# Single edits to a minibinder against Bacillota MIF

The target is macrophage migration inhibitory factor (MIF) from Bacillota.

Target sequence: MPICQLKTNYPMDAAAREALLLDTATTAAELLNKPLAAVMAMLDPCDMRMNGTDDTVFFAEFRYVLPPEFSKEKQAFLDRFADRMLALFRQHTGVDPHRIYMQFTEMARESAWKYTGKD

Starting binder sequence: SNNSNGSGGLGVSLAKIEEEDGNKFAAIVFRQDGKYIAKLYDLNASKLVAIIESKDAQELVDQVVAHVPESSKEKLRKKLEEVLAQ

All structures and binding effects described here are computed, not measured, and may be mistaken.

1. F30H, in the binder's second strand, has a negative predicted effect relative to the starting design, which remains the current lead. The phenyl ring of F30 rests against target Q91. Histidine keeps that contact and adds a hydrogen bond to the same residue. The result suggests that a large nonpolar face is worth more at this position than a polar link to the glutamine.

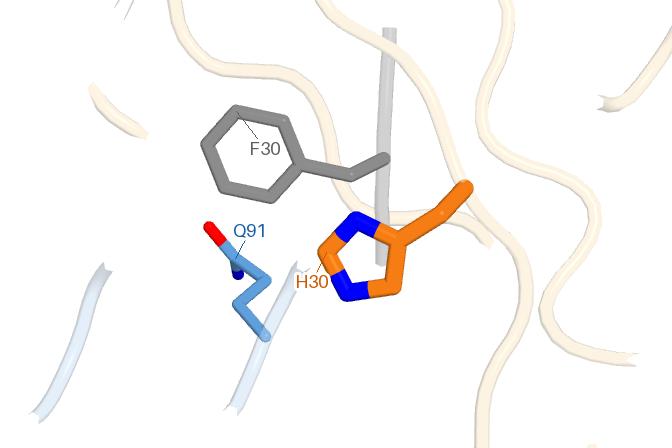
F30H beside target Q91, with the old side chain in gray, the new one in orange and the target residue in blue. Throughout, dashed lines are the polar contacts of just the one model drawn; a bond that most other predictions lack is treated as absent in the text.

2. With F30N at the same position, the modelled interface again deteriorates. Asparagine is shorter than phenylalanine and has no ring, and it only grazes target Q91. The loss of packing surface is a likely cause, and the binder keeps F30.

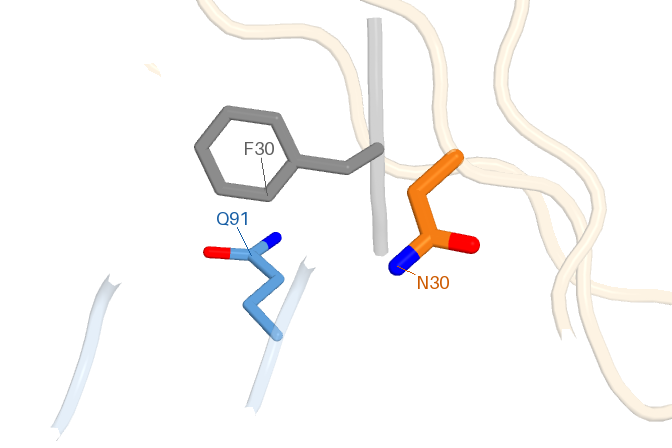
F30N, shown with target Q91.

3. L48F, in the binder's fourth strand, leaves the modelled interface about the same. Leucine and phenylalanine both lie against target T26, on a helix. The site appears to accept either hydrophobic side chain without rewarding the larger one, so L48 stays.

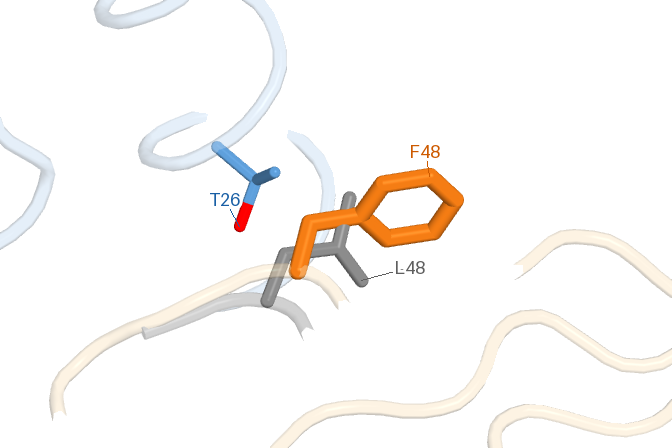
L48F next to target T26.

4. For S4A, in the binder's N-terminal loop, the predicted effect is neutral. Neither serine nor alanine holds a steady contact with the target, so removing the hydroxyl takes nothing evident from the interface. Binder L10 comes to rest against target Q91 in this mutant, with no net benefit, and the edit is not kept.

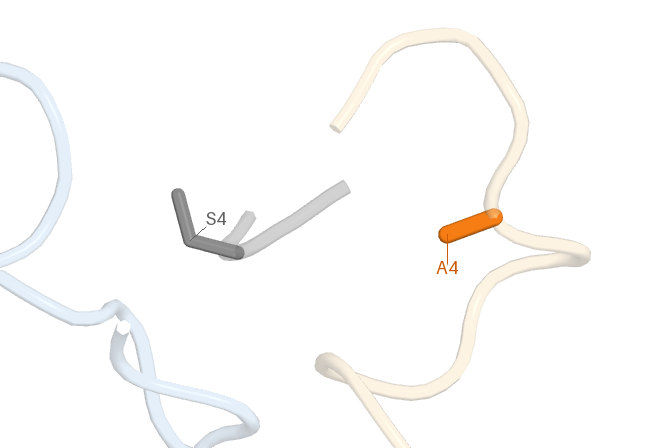
S4A, with the old binder overlaid on the new pose and no target residue near enough to draw.

5. Q32M makes no appreciable difference to the modelled interface. This second-strand position only brushes target Q91, whether it carries a polar amide or a nonpolar thioether. The binder shifts on the target, but methionine finds no more contact than glutamine does. The starting design is still the current lead.

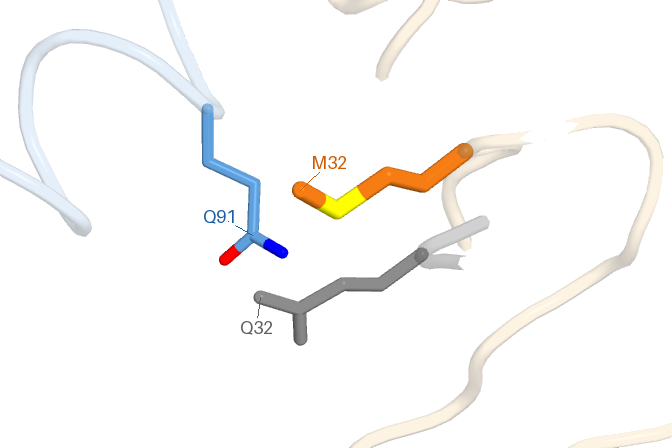
Q32M near target Q91.

6. K47G improves the modelled interface, and this mutant becomes the current lead. The edit removes a long, positively charged side chain from the fourth strand, at a position that has only marginal contact with target L36 before and after. The contacts change elsewhere as the binder repositions: its F30 gains packing against target H92, while its I28 loses packing against target D23. The benefit may therefore be indirect, with the small, flexible glycine allowing the strands to settle differently on the target's helices.

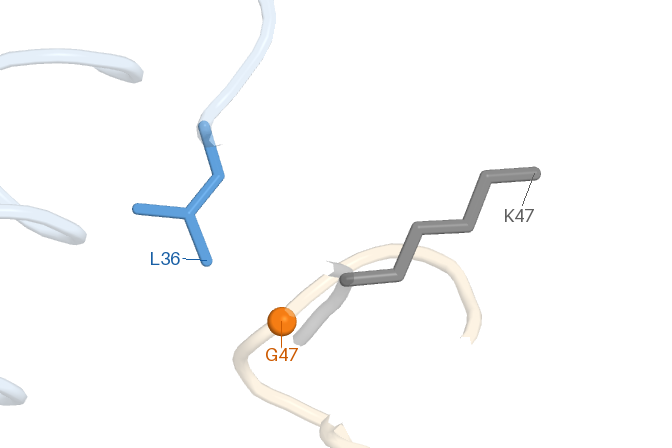
K47G, shown with target L36.

7. Y41N, in the third strand, has a negative predicted effect and is dropped. In the current lead, Y41 lies across target L22 and T26 and forms a hydrogen bond with target D23. Asparagine still meets L22, but it trades packing on T26 for a hydrogen bond and loses the bond to D23. Binder F30 also leaves target H92, and binder I28 returns to target D23, reversing the changes that accompany K47G. Tyrosine probably suits this stretch of helix because it combines a broad ring with a hydroxyl that can reach the acid.

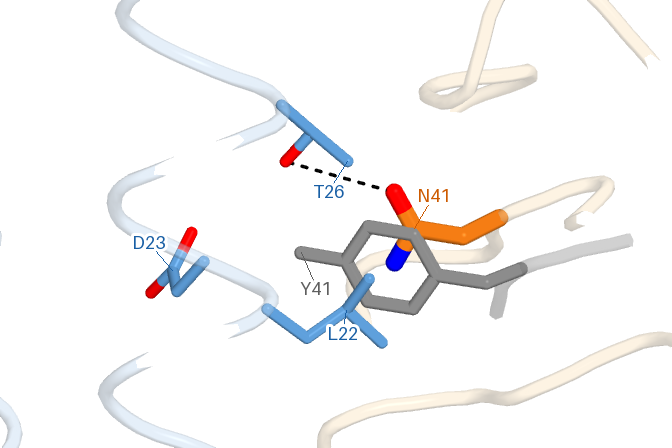
Y41N with target L22, D23 and T26.

8. After K16R, in the first strand, the modelled interface is essentially unchanged. Lysine both packs against target E18 and forms a salt bridge with it, whereas arginine keeps only the salt bridge. The charge pairing seems to be the more important part of this contact, and either basic residue supplies it. The current lead retains K16.

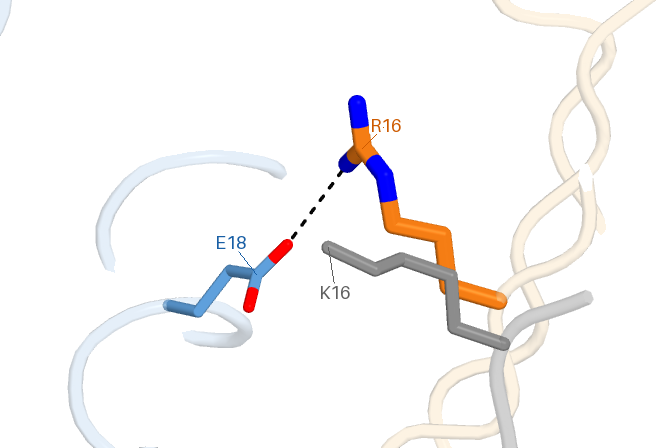
K16R beside target E18.

9. G9K has a neutral predicted effect. The glycine, in the binder's N-terminal loop, makes glancing contact with target Y10, and the lysine has no lasting contact at all. The added length and charge find no partner, and the edit is not carried forward.

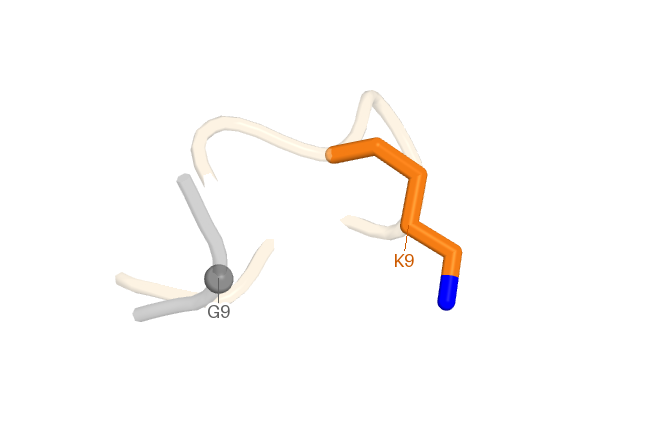
G9K, with the old binder superimposed on the new pose and no target residue close enough to show.

10. With S46Q, the modelled interface improves, and the edit joins K47G in the current lead. Serine at this fourth-strand position has no steady target contact in the K47G background. Glutamine packs against target L36 and A37 and forms a hydrogen bond with the backbone of A37. Its extra length plausibly spans a gap that serine cannot, offering methylene groups to the nonpolar side chains and an amide to the main chain.

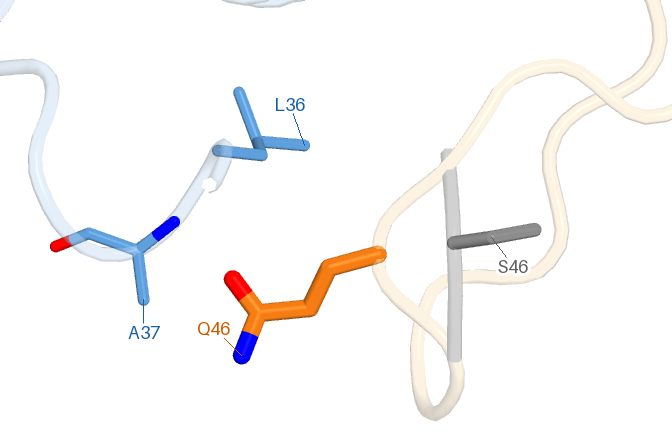
S46Q alongside target L36 and A37.

11. L48H makes the modelled interface deteriorate sharply. In the current lead, L48 only skims target T26, while histidine instead forms a hydrogen bond with target E30. Since phenylalanine is tolerated here in the starting design, polarity is a more likely problem than ring size, although so light a contact does not explain the scale of the loss. Leucine is kept.

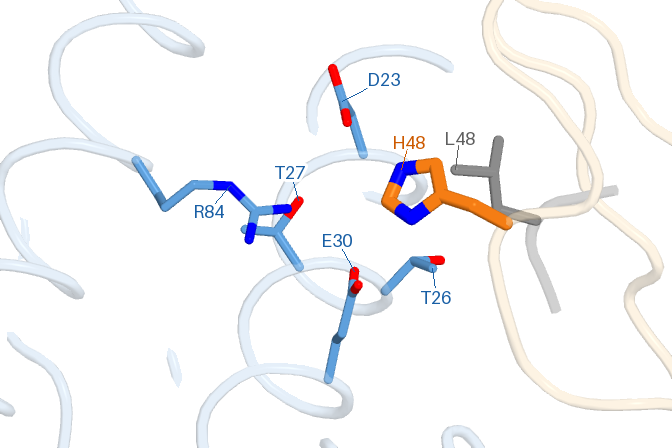
L48H among target D23, T26, T27, E30 and R84.

12. For V12I, in the first strand, the predicted effect is strongly negative. Valine and isoleucine are both nonpolar and β-branched, and both sit against target H92, so the contacts offer no clear explanation. One possibility is that the space between the strand and the target helix is too tight for an additional carbon. V12 remains in the current lead.

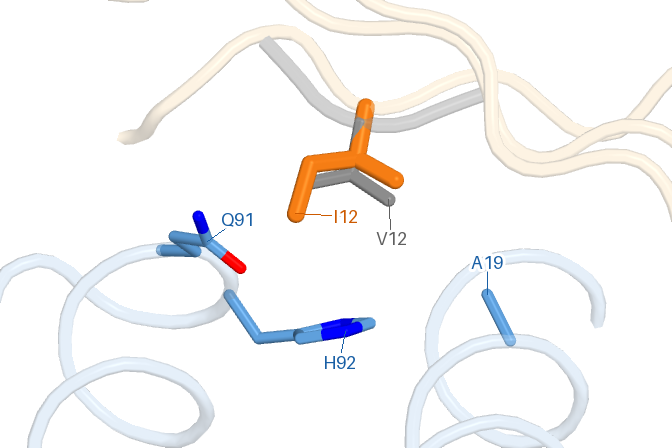
V12I with target A19, Q91 and H92.

13. S4N leaves the modelled interface much as it is, and the current lead stands. Like serine and alanine at this loop position, asparagine forms no persistent contact with the target. The similar results fit a residue that lies outside the binding surface.

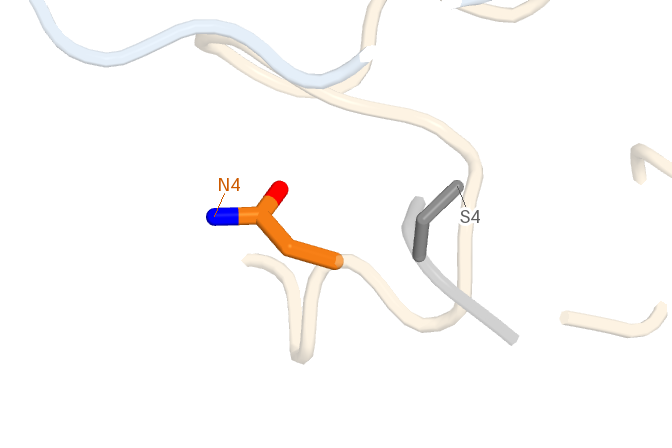
S4N, with the old binder laid over the new pose and no target residue within drawing range.

14. L10Y, in the loop preceding the first strand, has a large negative predicted effect and is discarded. Binder L10 only grazes target Y10, whereas the new tyrosine packs against target T93 and G94, and the binder moves. In the new pose, binder V12 meets target Q91, binder L14 meets target A19, and binder R31 gains a backbone hydrogen bond with target Q91. However, binder F30 loses target H92, and binder K39 loses both its packing on target D23 and its hydrogen bond to target Q91. The bulky ring appears to gain contact at the edge of the site at the expense of more valuable contacts in the middle.

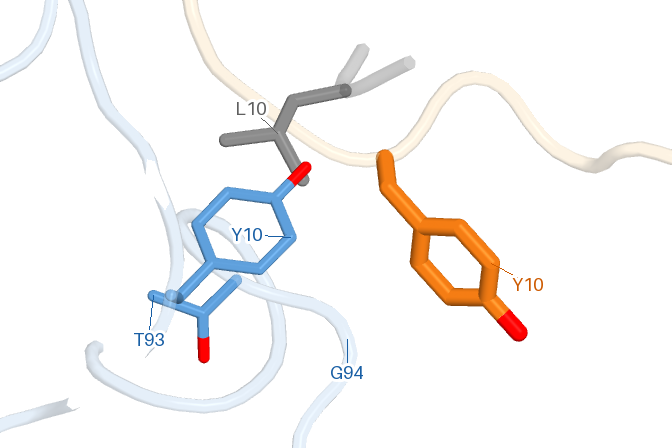
Binder edit L10Y with target Y10, T93 and G94, the old binder overlaid on the new pose.

15. I37E, in the third strand, has a positive predicted effect, making I37E+S46Q+K47G the current lead. Isoleucine scarcely reaches target Q91, while glutamate forms a hydrogen bond with it. A carboxylate is a good acceptor for a glutamine amide, which may explain why a charged residue does better here than a hydrophobic one. The pose also adjusts and brings binder L10 against target T93, so the new bond may not account for the whole gain.

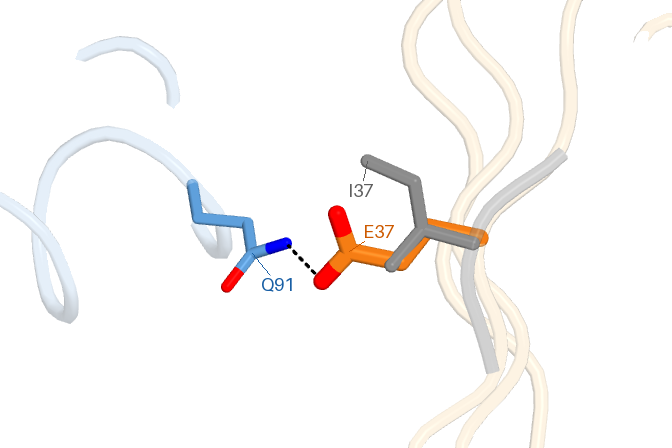
I37E next to target Q91.

16. With N5R, the modelled interface neither improves nor deteriorates noticeably. Asparagine at this position in the N-terminal loop has no stable target contact, and arginine gains none despite its greater reach. The edit is left out.

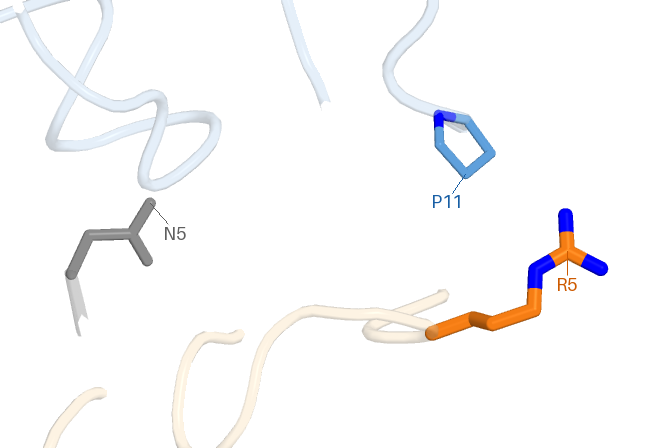
N5R and target P11, with the old binder superimposed on the new pose.

17. F30S causes the modelled interface to deteriorate markedly. In the current lead, the phenyl ring covers both target Q91 and H92, while serine offers only a hydrogen bond to Q91. The binder shifts, and its I28 moves off target H92 and onto target L22 and D23. Together with F30H and F30N, this suggests that a large nonpolar ring helps to seat the binder on this helix and that a polar group cannot replace it. F30 is retained.

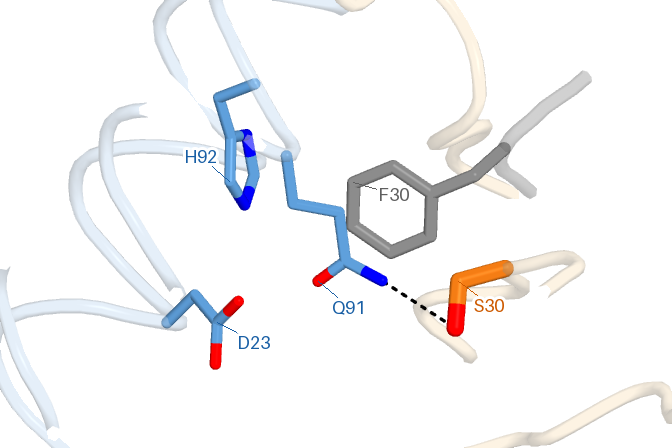
F30S with target D23, Q91 and H92.

18. For K39R, in the third strand, the predicted effect is strongly negative, and lysine stays. K39 packs against target D23, forms a salt bridge with it and donates a hydrogen bond to target Q91. Arginine has the same charge but hardly contacts either residue. Binder I28 gains packing on target D23, but binder L14 and K16 lose theirs on target A15 and E18, respectively. The compact ammonium group of lysine probably fits between its two partners in a way that the broad, flat guanidinium cannot.

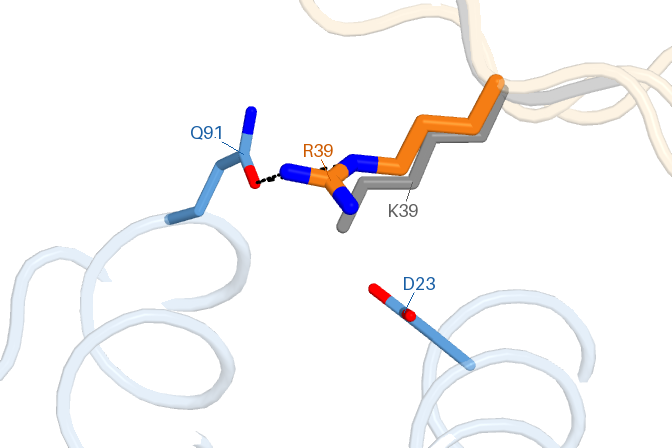
K39R, shown with target D23 and Q91.

19. N5L has no appreciable predicted effect and is not adopted. Leucine, like asparagine and arginine, makes no steady contact with the target from this loop position. Polar, charged and hydrophobic side chains thus fare alike here, as expected for a residue without an interface partner.

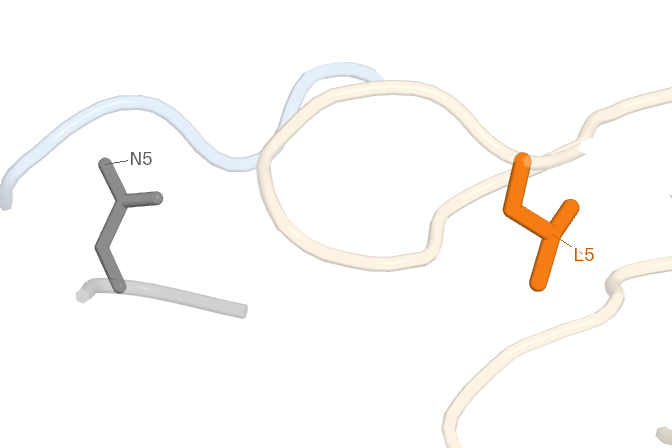
N5L, with the old binder laid over the new pose and no target residue near enough to include.

The best design overall is I37E+S46Q+K47G. Its modelled interface is greatly improved over that of the starting design and is predicted with confidence.

Final binder sequence: SNNSNGSGGLGVSLAKIEEEDGNKFAAIVFRQDGKYEAKLYDLNAQGLVAIIESKDAQELVDQVVAHVPESSKEKLRKKLEEVLAQ

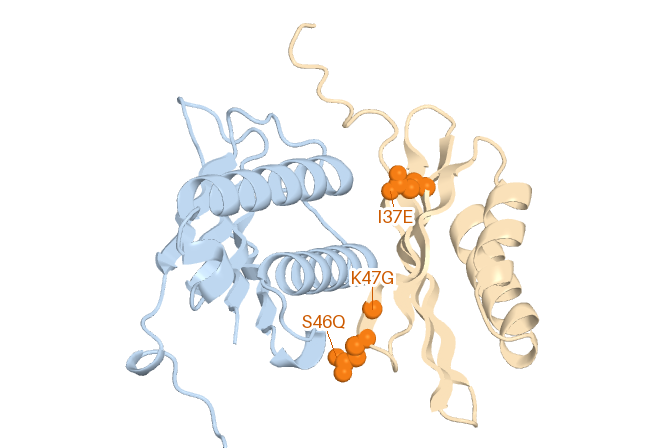
The final complex, with the target in pale blue, the binder in pale orange and the side chains that differ from the start as orange spheres.

The predictions favor a binder whose strands lay well-fitted nonpolar and aromatic side chains against the target's helices. Binder position 30 does best with phenylalanine on target Q91 and H92, and position 12 with the compact valine on target H92. Position 41 favors tyrosine, which covers target L22 and T26 while bonding to target D23. The modelled surface also includes binder L14 on target A15 and E18, binder I28 on target A19 and H92, and binder L43 on target L22, although no mutant tests those positions.

Around this packing, the predictions favor polar side chains of suitable reach and shape: lysine at binder position 39 for target D23 and Q91, glutamate at 37 for target Q91, and glutamine at 46 for target L36 and A37. Either lysine or arginine serves at binder position 16, opposite target E18. Glycine is preferred to lysine at 47, apparently through its influence on the pose, and position 48 seems best kept hydrophobic.

The binder edits to avoid, on these predictions, are smaller polar residues in place of F30 or Y41, histidine at 48, and the enlargements V12I, L10Y and K39R. A new hydrogen bond accompanies a gain at positions 37 and 46, where little contact is given up, but it does not make up for the loss of F30, Y41 or L48. The edits tried at binder positions 4, 5, 9 and 32, which have little or no target contact, offer no predicted advantage.